User: The target is a bacterial B12-binding domain-containing protein, possibly a single domain of it.

Target sequence: MDDMGTLLRTKLTDTIRKWKEKGVPSRSEFEAKAGELLEWKAVKGITGIWENPPLLLTATLDDGMGMGLQVIHLYAEVAGLRVIPLGLLQMPESIVSECQKHLPDFLGLTVLQLDTDTLVEEISAQLPPKTRIVAGGPVFRYDPEFAERTGVHIVAKNVISFLEFLLGTDSAGVSDPVTQ

Starting minibinder: GPHFDLEAVDQLWEAADRLVDYVEDMTPEEVRAHLHSQVPPGMEQLAESVFKFVMQVREKQRQ

In silico complex, binder last:
Amino acid sequence: MDDMGTLLRTKLTDTIRKWKEKGVPSRSEFEAKAGELLEWKAVKGITGIWENPPLLLTATLDDGMGMGLQVIHLYAEVAGLRVIPLGLLQMPESIVSECQKHLPDFLGLTVLQLDTDTLVEEISAQLPPKTRIVAGGPVFRYDPEFAERTGVHIVAKNVISFLEFLLGTDSAGVSDPVTQ
Amino acid sequence: GPHFDLEAVDQLWEAADRLVDYVEDMTPEEVRAHLHSQVPPGMEQLAESVFKFVMQVREKQRQ
Repeated sequence: MDDMGTLLRTKLTDTIRKWKEKGVPSRSEFEAKAGELLEWKAVKGITGIWENPPLLLTATLDDGMGMGLQVIHLYAEVAGLRVIPLGLLQMPESIVSECQKHLPDFLGLTVLQLDTDTLVEEISAQLPPKTRIVAGGPVFRYDPEFAERTGVHIVAKNVISFLEFLLGTDSAGVSDPVTQ
Repeated sequence: GPHFDLEAVDQLWEAADRLVDYVEDMTPEEVRAHLHSQVPPGMEQLAESVFKFVMQVREKQRQ
């Protein structure tokens, strides 16, 4: 990790700390902060927190508006994550096919409806072995067994939780195959 | 325009939480009308999605 990546990690860590001290921001506050951070990154010439960023594919199965994905995409860009957005209201087969094609580190889903659990389970069973599911949405508040039942690996409760996940994620191909 | 009214989104989900968390004997039509009252024109699809969510949570809680 270079000095610029370390600078961004520090900035994001400080941002999270302030949010935790003041309480979880509103959605509009998260969006405004993302714009501020993106401008700051551009001025500093920082690309992201990784030298070799992980790959995230994103989709919804049941949300035709995509408000959660929009915020997730903003903060993925802030961190410098590689993202391929598959789109909204995607068929499980299409998501599986794109994951088999791209072999992403993560599949990001926002789940709006409780009855989408069977589709998430179907996808989870067919993903490449390396691909982990990170998911968020209101269902996780009202069905605490949703993630275990469906095979979701990481629950992102909010933007803070998502950023903490990113900050704890190793670079694709830097941490595991590093030779001495 | 190109971005949603995020205050309306927050208001809509706050309304959904009240409709799920409180004992309220509202018909589905009353629930739908209440949720739609929280959003400006152009966000009806979101209100309908949240309505479906609320009704599914209430159904789960009855079981």

Model: Every structure and outcome here is computed, and none is measured.

User: What does D10Y do? The binder's Asp10, in a loop near its N-terminus, forms a salt bridge with the target's Arg27.

Model: It is predicted to weaken binding greatly. The candidate has no reliable pose, so its contacts are unknown, but a neutral tyrosine cannot replace the charge pairing. The starting sequence remains the working design.

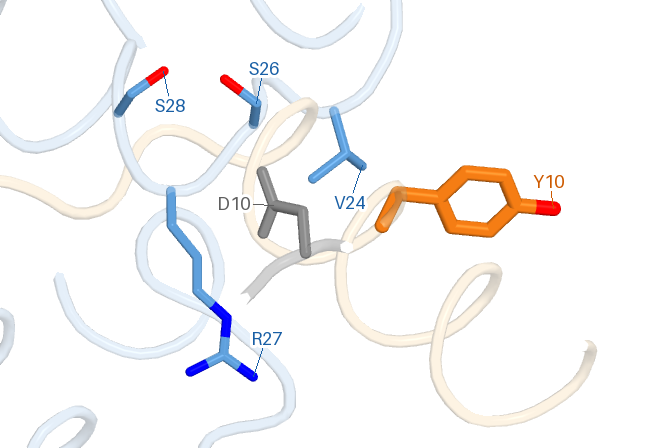
D10Y is overlaid on the earlier pose near the target's Arg27, with the old side chain gray, the new one orange and target residues blue. The close-ups each come from a single predicted structure, whose polar contacts are dashed; the text follows the consensus of the predictions, so the two can differ.

User: And F53M/Q56L, in the binder's third helix? Phe53 lies against the target's Pro138, Val139 and Tyr142, and Gln56 hydrogen-bonds to its Leu114 and Asp115.

Model: Predicted binding falls sharply, and the pair is dropped. The pose is uncertain. Methionine lacks the flat ring and leucine cannot make side-chain hydrogen bonds, so either could be responsible.

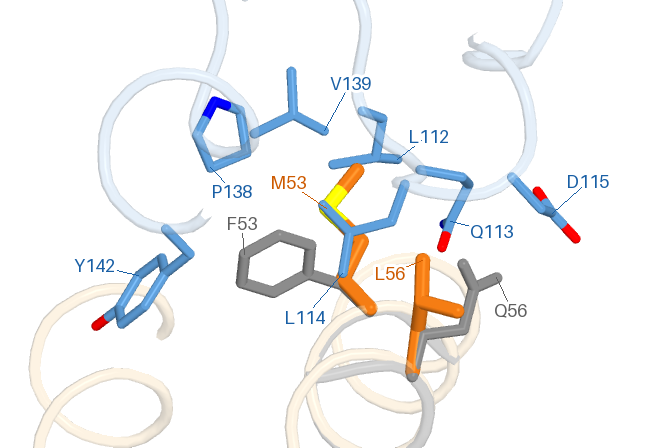
F53M/Q56L is overlaid on the earlier pose beside the target's Leu114, Asp115, Pro138 and Tyr142.

User: What about V57L? Val57, on that same helix, touches the target's Tyr142.

Model: This small change is predicted to weaken binding severely, so valine stays. No dependable pose emerges. There may be too little room beside Tyr142 for a longer side chain.

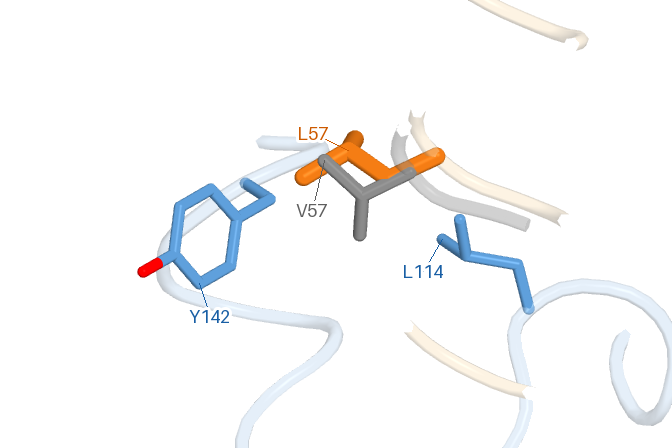
V57L is shown with the target's Leu114 and Tyr142.

User: D17Q/V20L changes the binder's first helix. Asp17 makes a salt bridge with the target's Arg141 and a hydrogen bond to Tyr142, which Val20 also touches.

Model: The pair is predicted to weaken binding and is set aside. Its placement is unclear. Losing the charge opposite Arg141 is a plausible cause, though the leucine may contribute.

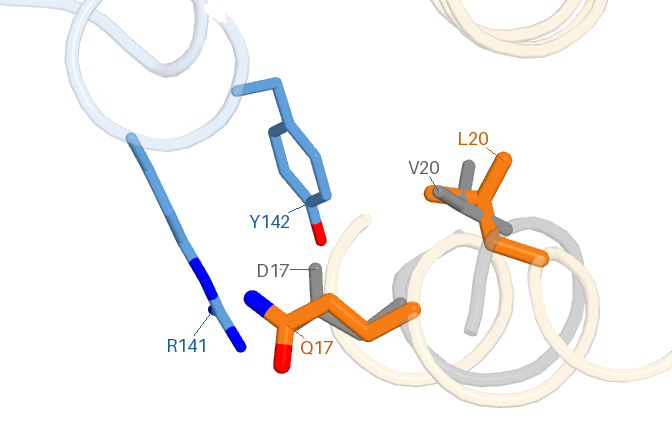
D17Q/V20L is shown with the target's Arg141 and Tyr142.

User: How does F4H/Q56R fare? Phe4, in the binder's N-terminal loop, rests on the target's Met65 and Met67, while Gln56 bonds to the backbone of Leu114 and Asp115 and to the Asp115 side chain.

Model: The prediction is much weaker binding, with no settled pose, and neither is kept. Histidine is a more polar partner for methionines, and arginine may be too long to reproduce glutamine's bonds, despite the nearby acid.

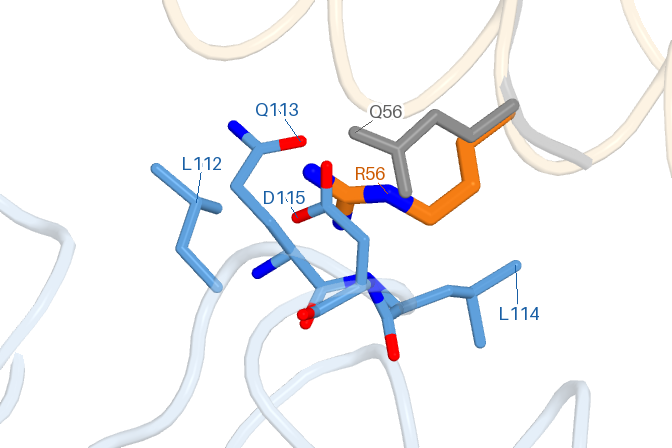
Q56R is overlaid on the earlier pose beside the target's Gln113, Leu114 and Asp115.

User: And K60N? Lys60, late in the binder's third helix, lies against the target's Asp143.

Model: A large loss of binding is predicted, so lysine stays. Without a trustworthy pose, I can only infer that short, neutral asparagine lacks the reach and charge that suit Asp143.

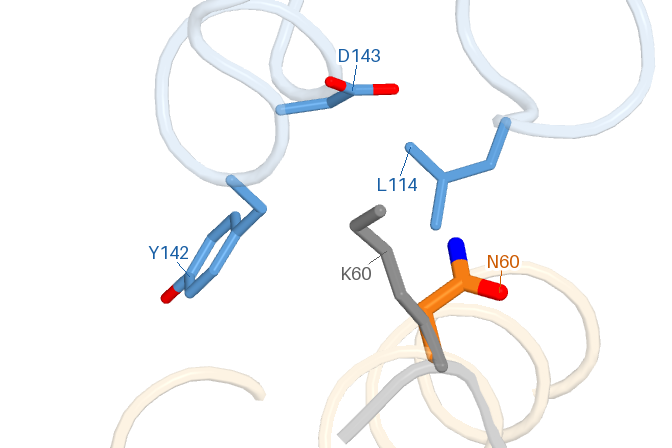
K60N is overlaid on the earlier pose near the target's Leu114, Tyr142 and Asp143.

User: What about D10Y/F53W? Asp10 pairs with the target's Arg27, and Phe53 sits against its Pro138, Val139 and Tyr142.

Model: This is predicted to weaken binding heavily and is discarded, its pose unresolved. D10Y alone already does as much, so the result says little about tryptophan.

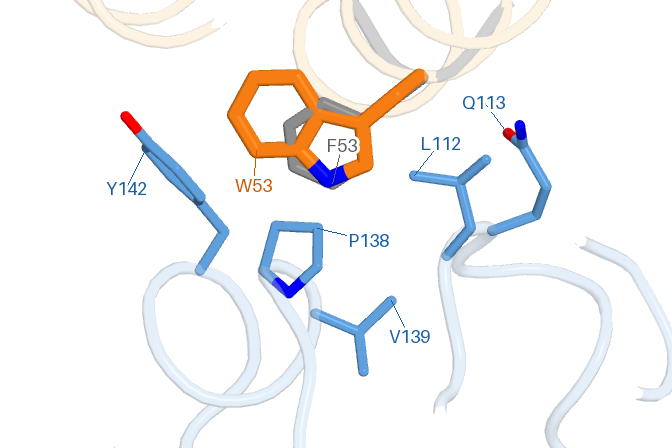
F53W is overlaid on the earlier pose near the target's Pro138, Val139 and Tyr142.

User: And S49T/F53L? Both third-helix residues hydrogen-bond through their backbones to the target's Gln113, and Phe53 adds its ring contacts.

Model: Binding is predicted to weaken, and the working design stands. The complex cannot be placed reliably. Leucine may fill the ring's space poorly, or branched threonine may strain the helix.

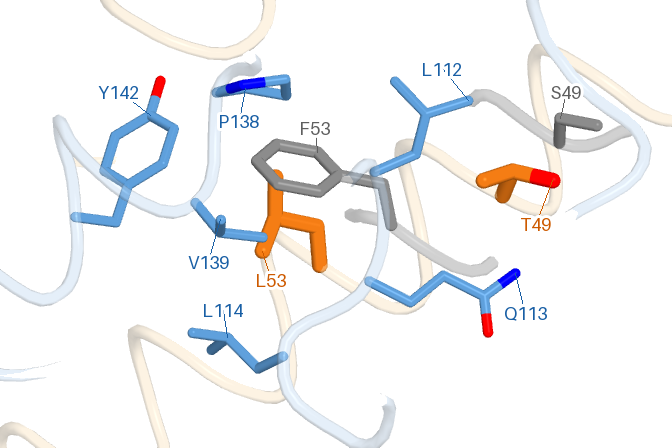
S49T/F53L is shown with the target's Gln113, Pro138, Val139 and Tyr142.

User: What happens with D10Y/S49A? Asp10 holds the salt bridge to the target's Arg27, and Ser49 the backbone bond to its Gln113.

Model: Predicted binding drops steeply, with no credible pose, and the pair is left behind. Alanine could keep a backbone bond, and D10Y is enough to account for the loss.

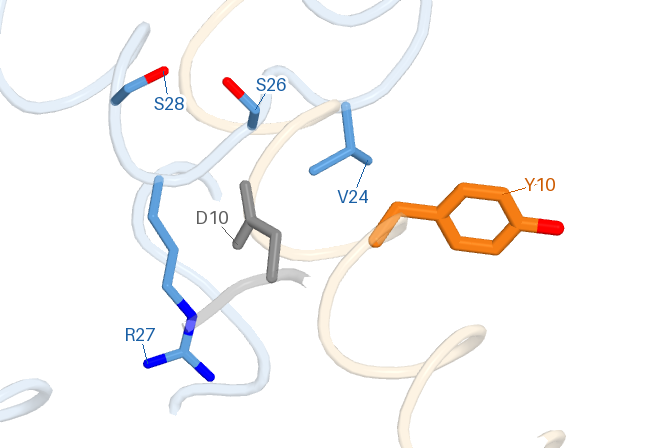
D10Y is overlaid on the earlier pose near the target's Val24, Arg27 and Ser28.

User: What does Q11F do? Gln11, in the binder's N-terminal loop, has no consistent contact with the target.

Model: It is predicted to leave binding about the same and is not adopted. Phe11 finds no lasting partner either. The binder's Leu6 and Val9 pick up the target's Met67, to no evident benefit.

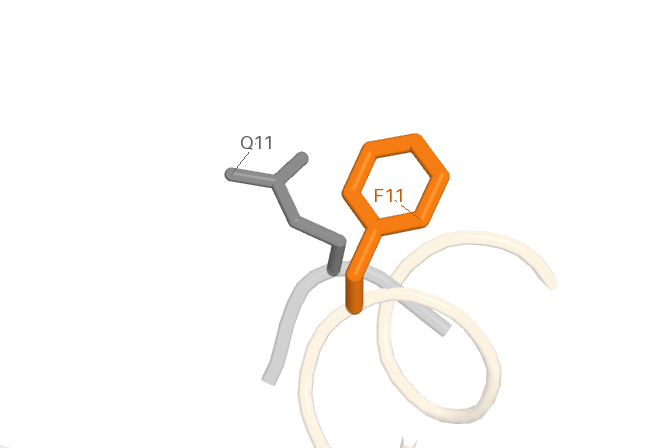
Q11F is shown with no target residue close enough to draw.

User: And D10I/F53N? These replace the partner of the target's Arg27 and the ring against its Pro138, Val139 and Tyr142.

Model: The pair is predicted to weaken binding drastically and is not retained. No pose is convincing. A nonpolar residue replaces a charge and a polar one replaces a hydrophobic ring, and both could be costly.

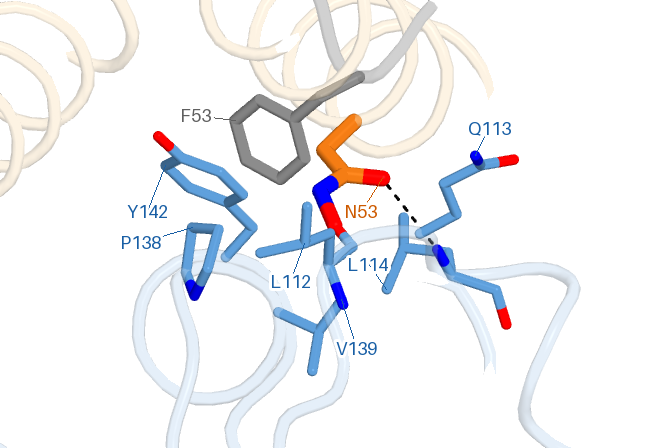
F53N is shown with the target's Leu112, Pro138, Val139 and Tyr142.

User: What about V20T/Q56F? Val20 touches the target's Tyr142, and Gln56 hydrogen-bonds to its Leu114 and Asp115.

Model: Far weaker binding is predicted, again without a firm pose, so both are dropped. Every candidate replacing Gln56 has fared badly, which suggests its amide matters, although each carries a second replacement.

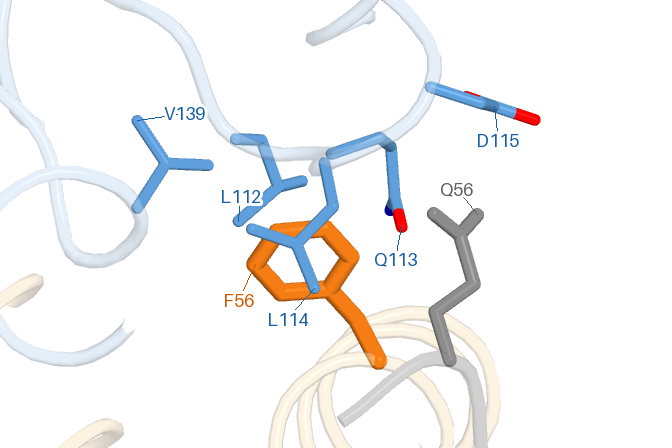
Q56F is overlaid on the earlier pose beside the target's Gln113, Leu114 and Asp115.

User: How about L12N/Q45E? Leu12, just before the binder's first helix, makes no regular target contact, and Gln45, in the third, leans on the target's Met65.

Model: This is predicted to strengthen binding greatly and becomes the working design. Asn12 only grazes the target's Val24, Lys157 and Asn158, and Glu45 stays on Met65, but the pose shifts.

The binder's Glu7 gains a salt bridge with Arg27 and contact with Met67. Its Phe4 leaves both methionines, Leu6 leaves Ser28, and Asp10 comes near the target's like-charged Asp63. The gain probably reflects this rearrangement, and neither replacement can be credited alone.

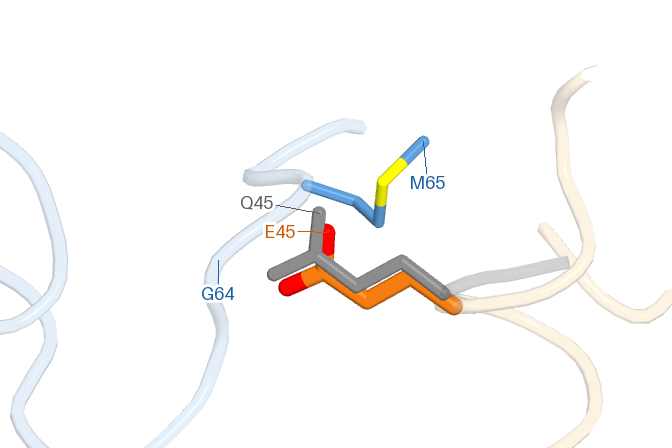
Q45E is shown with the target's Gly64 and Met65.

User: From there, what does V20M do? Val20, in the first helix, touches the target's Tyr142.

Model: It is predicted to strengthen binding and is carried forward. Met20 keeps that contact, while the binder's Phe53 gains the target's Val139 and Lys60 loses Tyr142. Flexible methionine may fit the ring better. The earlier leucine and threonine came with other replacements and before the pose shifted, so they are not fair comparisons.

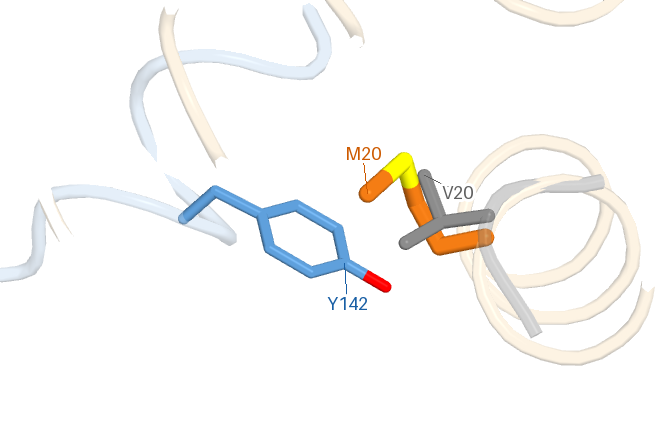
V20M is shown with the target's Tyr142.

User: And Q11F/E45R? The binder's Gln11 now touches the target's Gly68, and Glu45 lies against its Gly64 and Met65.

Model: Stronger binding is predicted, and both join the working design. Phe11 nestles among the target's Gly68, Ile72, Gly136, Ala156, Asn158 and Val159, whereas Arg45 only brushes Met65. The binder's Leu46, Ser49 and Phe53 gain Met65, Asp63 and Leu112, respectively. Its Asp10 is no longer close to Asp63, while Val9 loses Pro138 and Trp13 loses Val155.

Q11F made little difference before, so the shifted pose may have brought this largely nonpolar pocket within reach. Arg45 could also contribute, since the two change together.

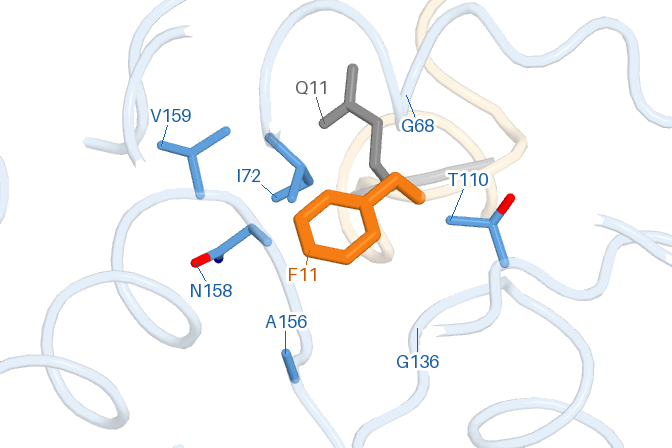
Q11F is shown with the target's Gly68, Ile72, Gly136, Ala156, Asn158 and Val159.

User: What about E7R/F53P? Glu7, in the N-terminal loop, pairs with the target's Arg27 and touches Met67. Phe53 contacts its Leu112, Leu114, Pro138 and Tyr142, with a backbone bond to Gln113.

Model: The pair is predicted to weaken binding greatly and is rejected. Arg7 still touches Met67 and Arg27, bonding to the latter through its backbone, but now puts two positive charges together. Pro53 retains only Leu112, and the binder's Ser49 loses Asp63 and its bond to Gln113.

Glu14 also leaves the target's Val24, and new contacts from Asp10, Phe11 and Ala16 evidently do not compensate. Charge repulsion, the missing ring and proline's distortion of the helix are all plausible causes.

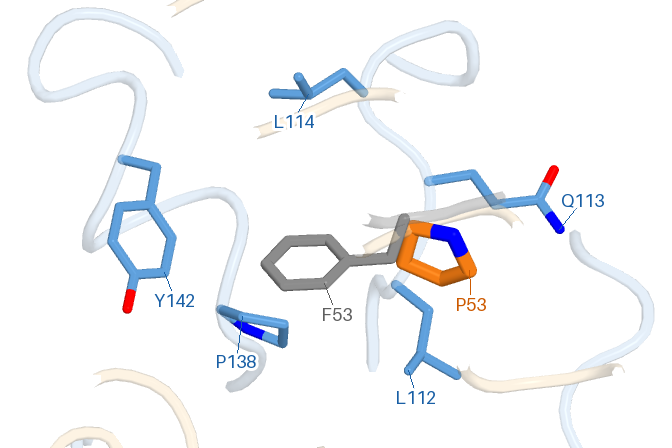
F53P is shown with the target's Leu112, Gln113, Leu114, Pro138 and Tyr142.

User: Which design is best overall, and what does this target want?

Model: The best carries Q11F/L12N/V20M/Q45R. It has a confidently modelled interface and is predicted to bind far more strongly than the start.

Final sequence: GPHFDLEAVDFNWEAADRLMDYVEDMTPEEVRAHLHSQVPPGMERLAESVFKFVMQVREKQRQ

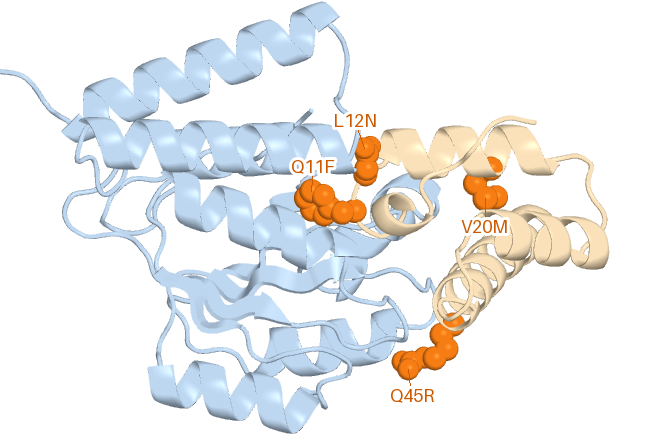
The final complex shows the target in pale blue, the binder in pale orange and the changed side chains as orange spheres.

The predictions favor hydrophobic side chains around the target's Tyr142: methionine at binder position 20, compact valine at 57 and phenylalanine at 53. They also favor a ring at 11, provided the pose lets it reach the pocket by Ile72 and Val159. The binder's Trp13, never varied, lies against the target's Phe140, Arg141 and Lys157.

Around these, the modelled interface pairs the binder's Glu7 and Asp17 with the target's Arg27 and Arg141, and its Lys52 and Lys60 with Asp115 and Asp143. Gln56 hydrogen-bonds to Leu114 and Asp115, and Asp10 now bonds to the backbone of Met67 and Gly68. Asn12 and Arg45 belong to favored pairs but have little direct contact.

The clearest things to avoid, each tested alone in the starting design, are tyrosine at 10, leucine at 57 and asparagine at 60. On evidence from paired replacements only, the predictions also disfavor replacing Phe53 or Gln56, neutralizing Asp17, or putting a positive charge opposite the target's Arg27.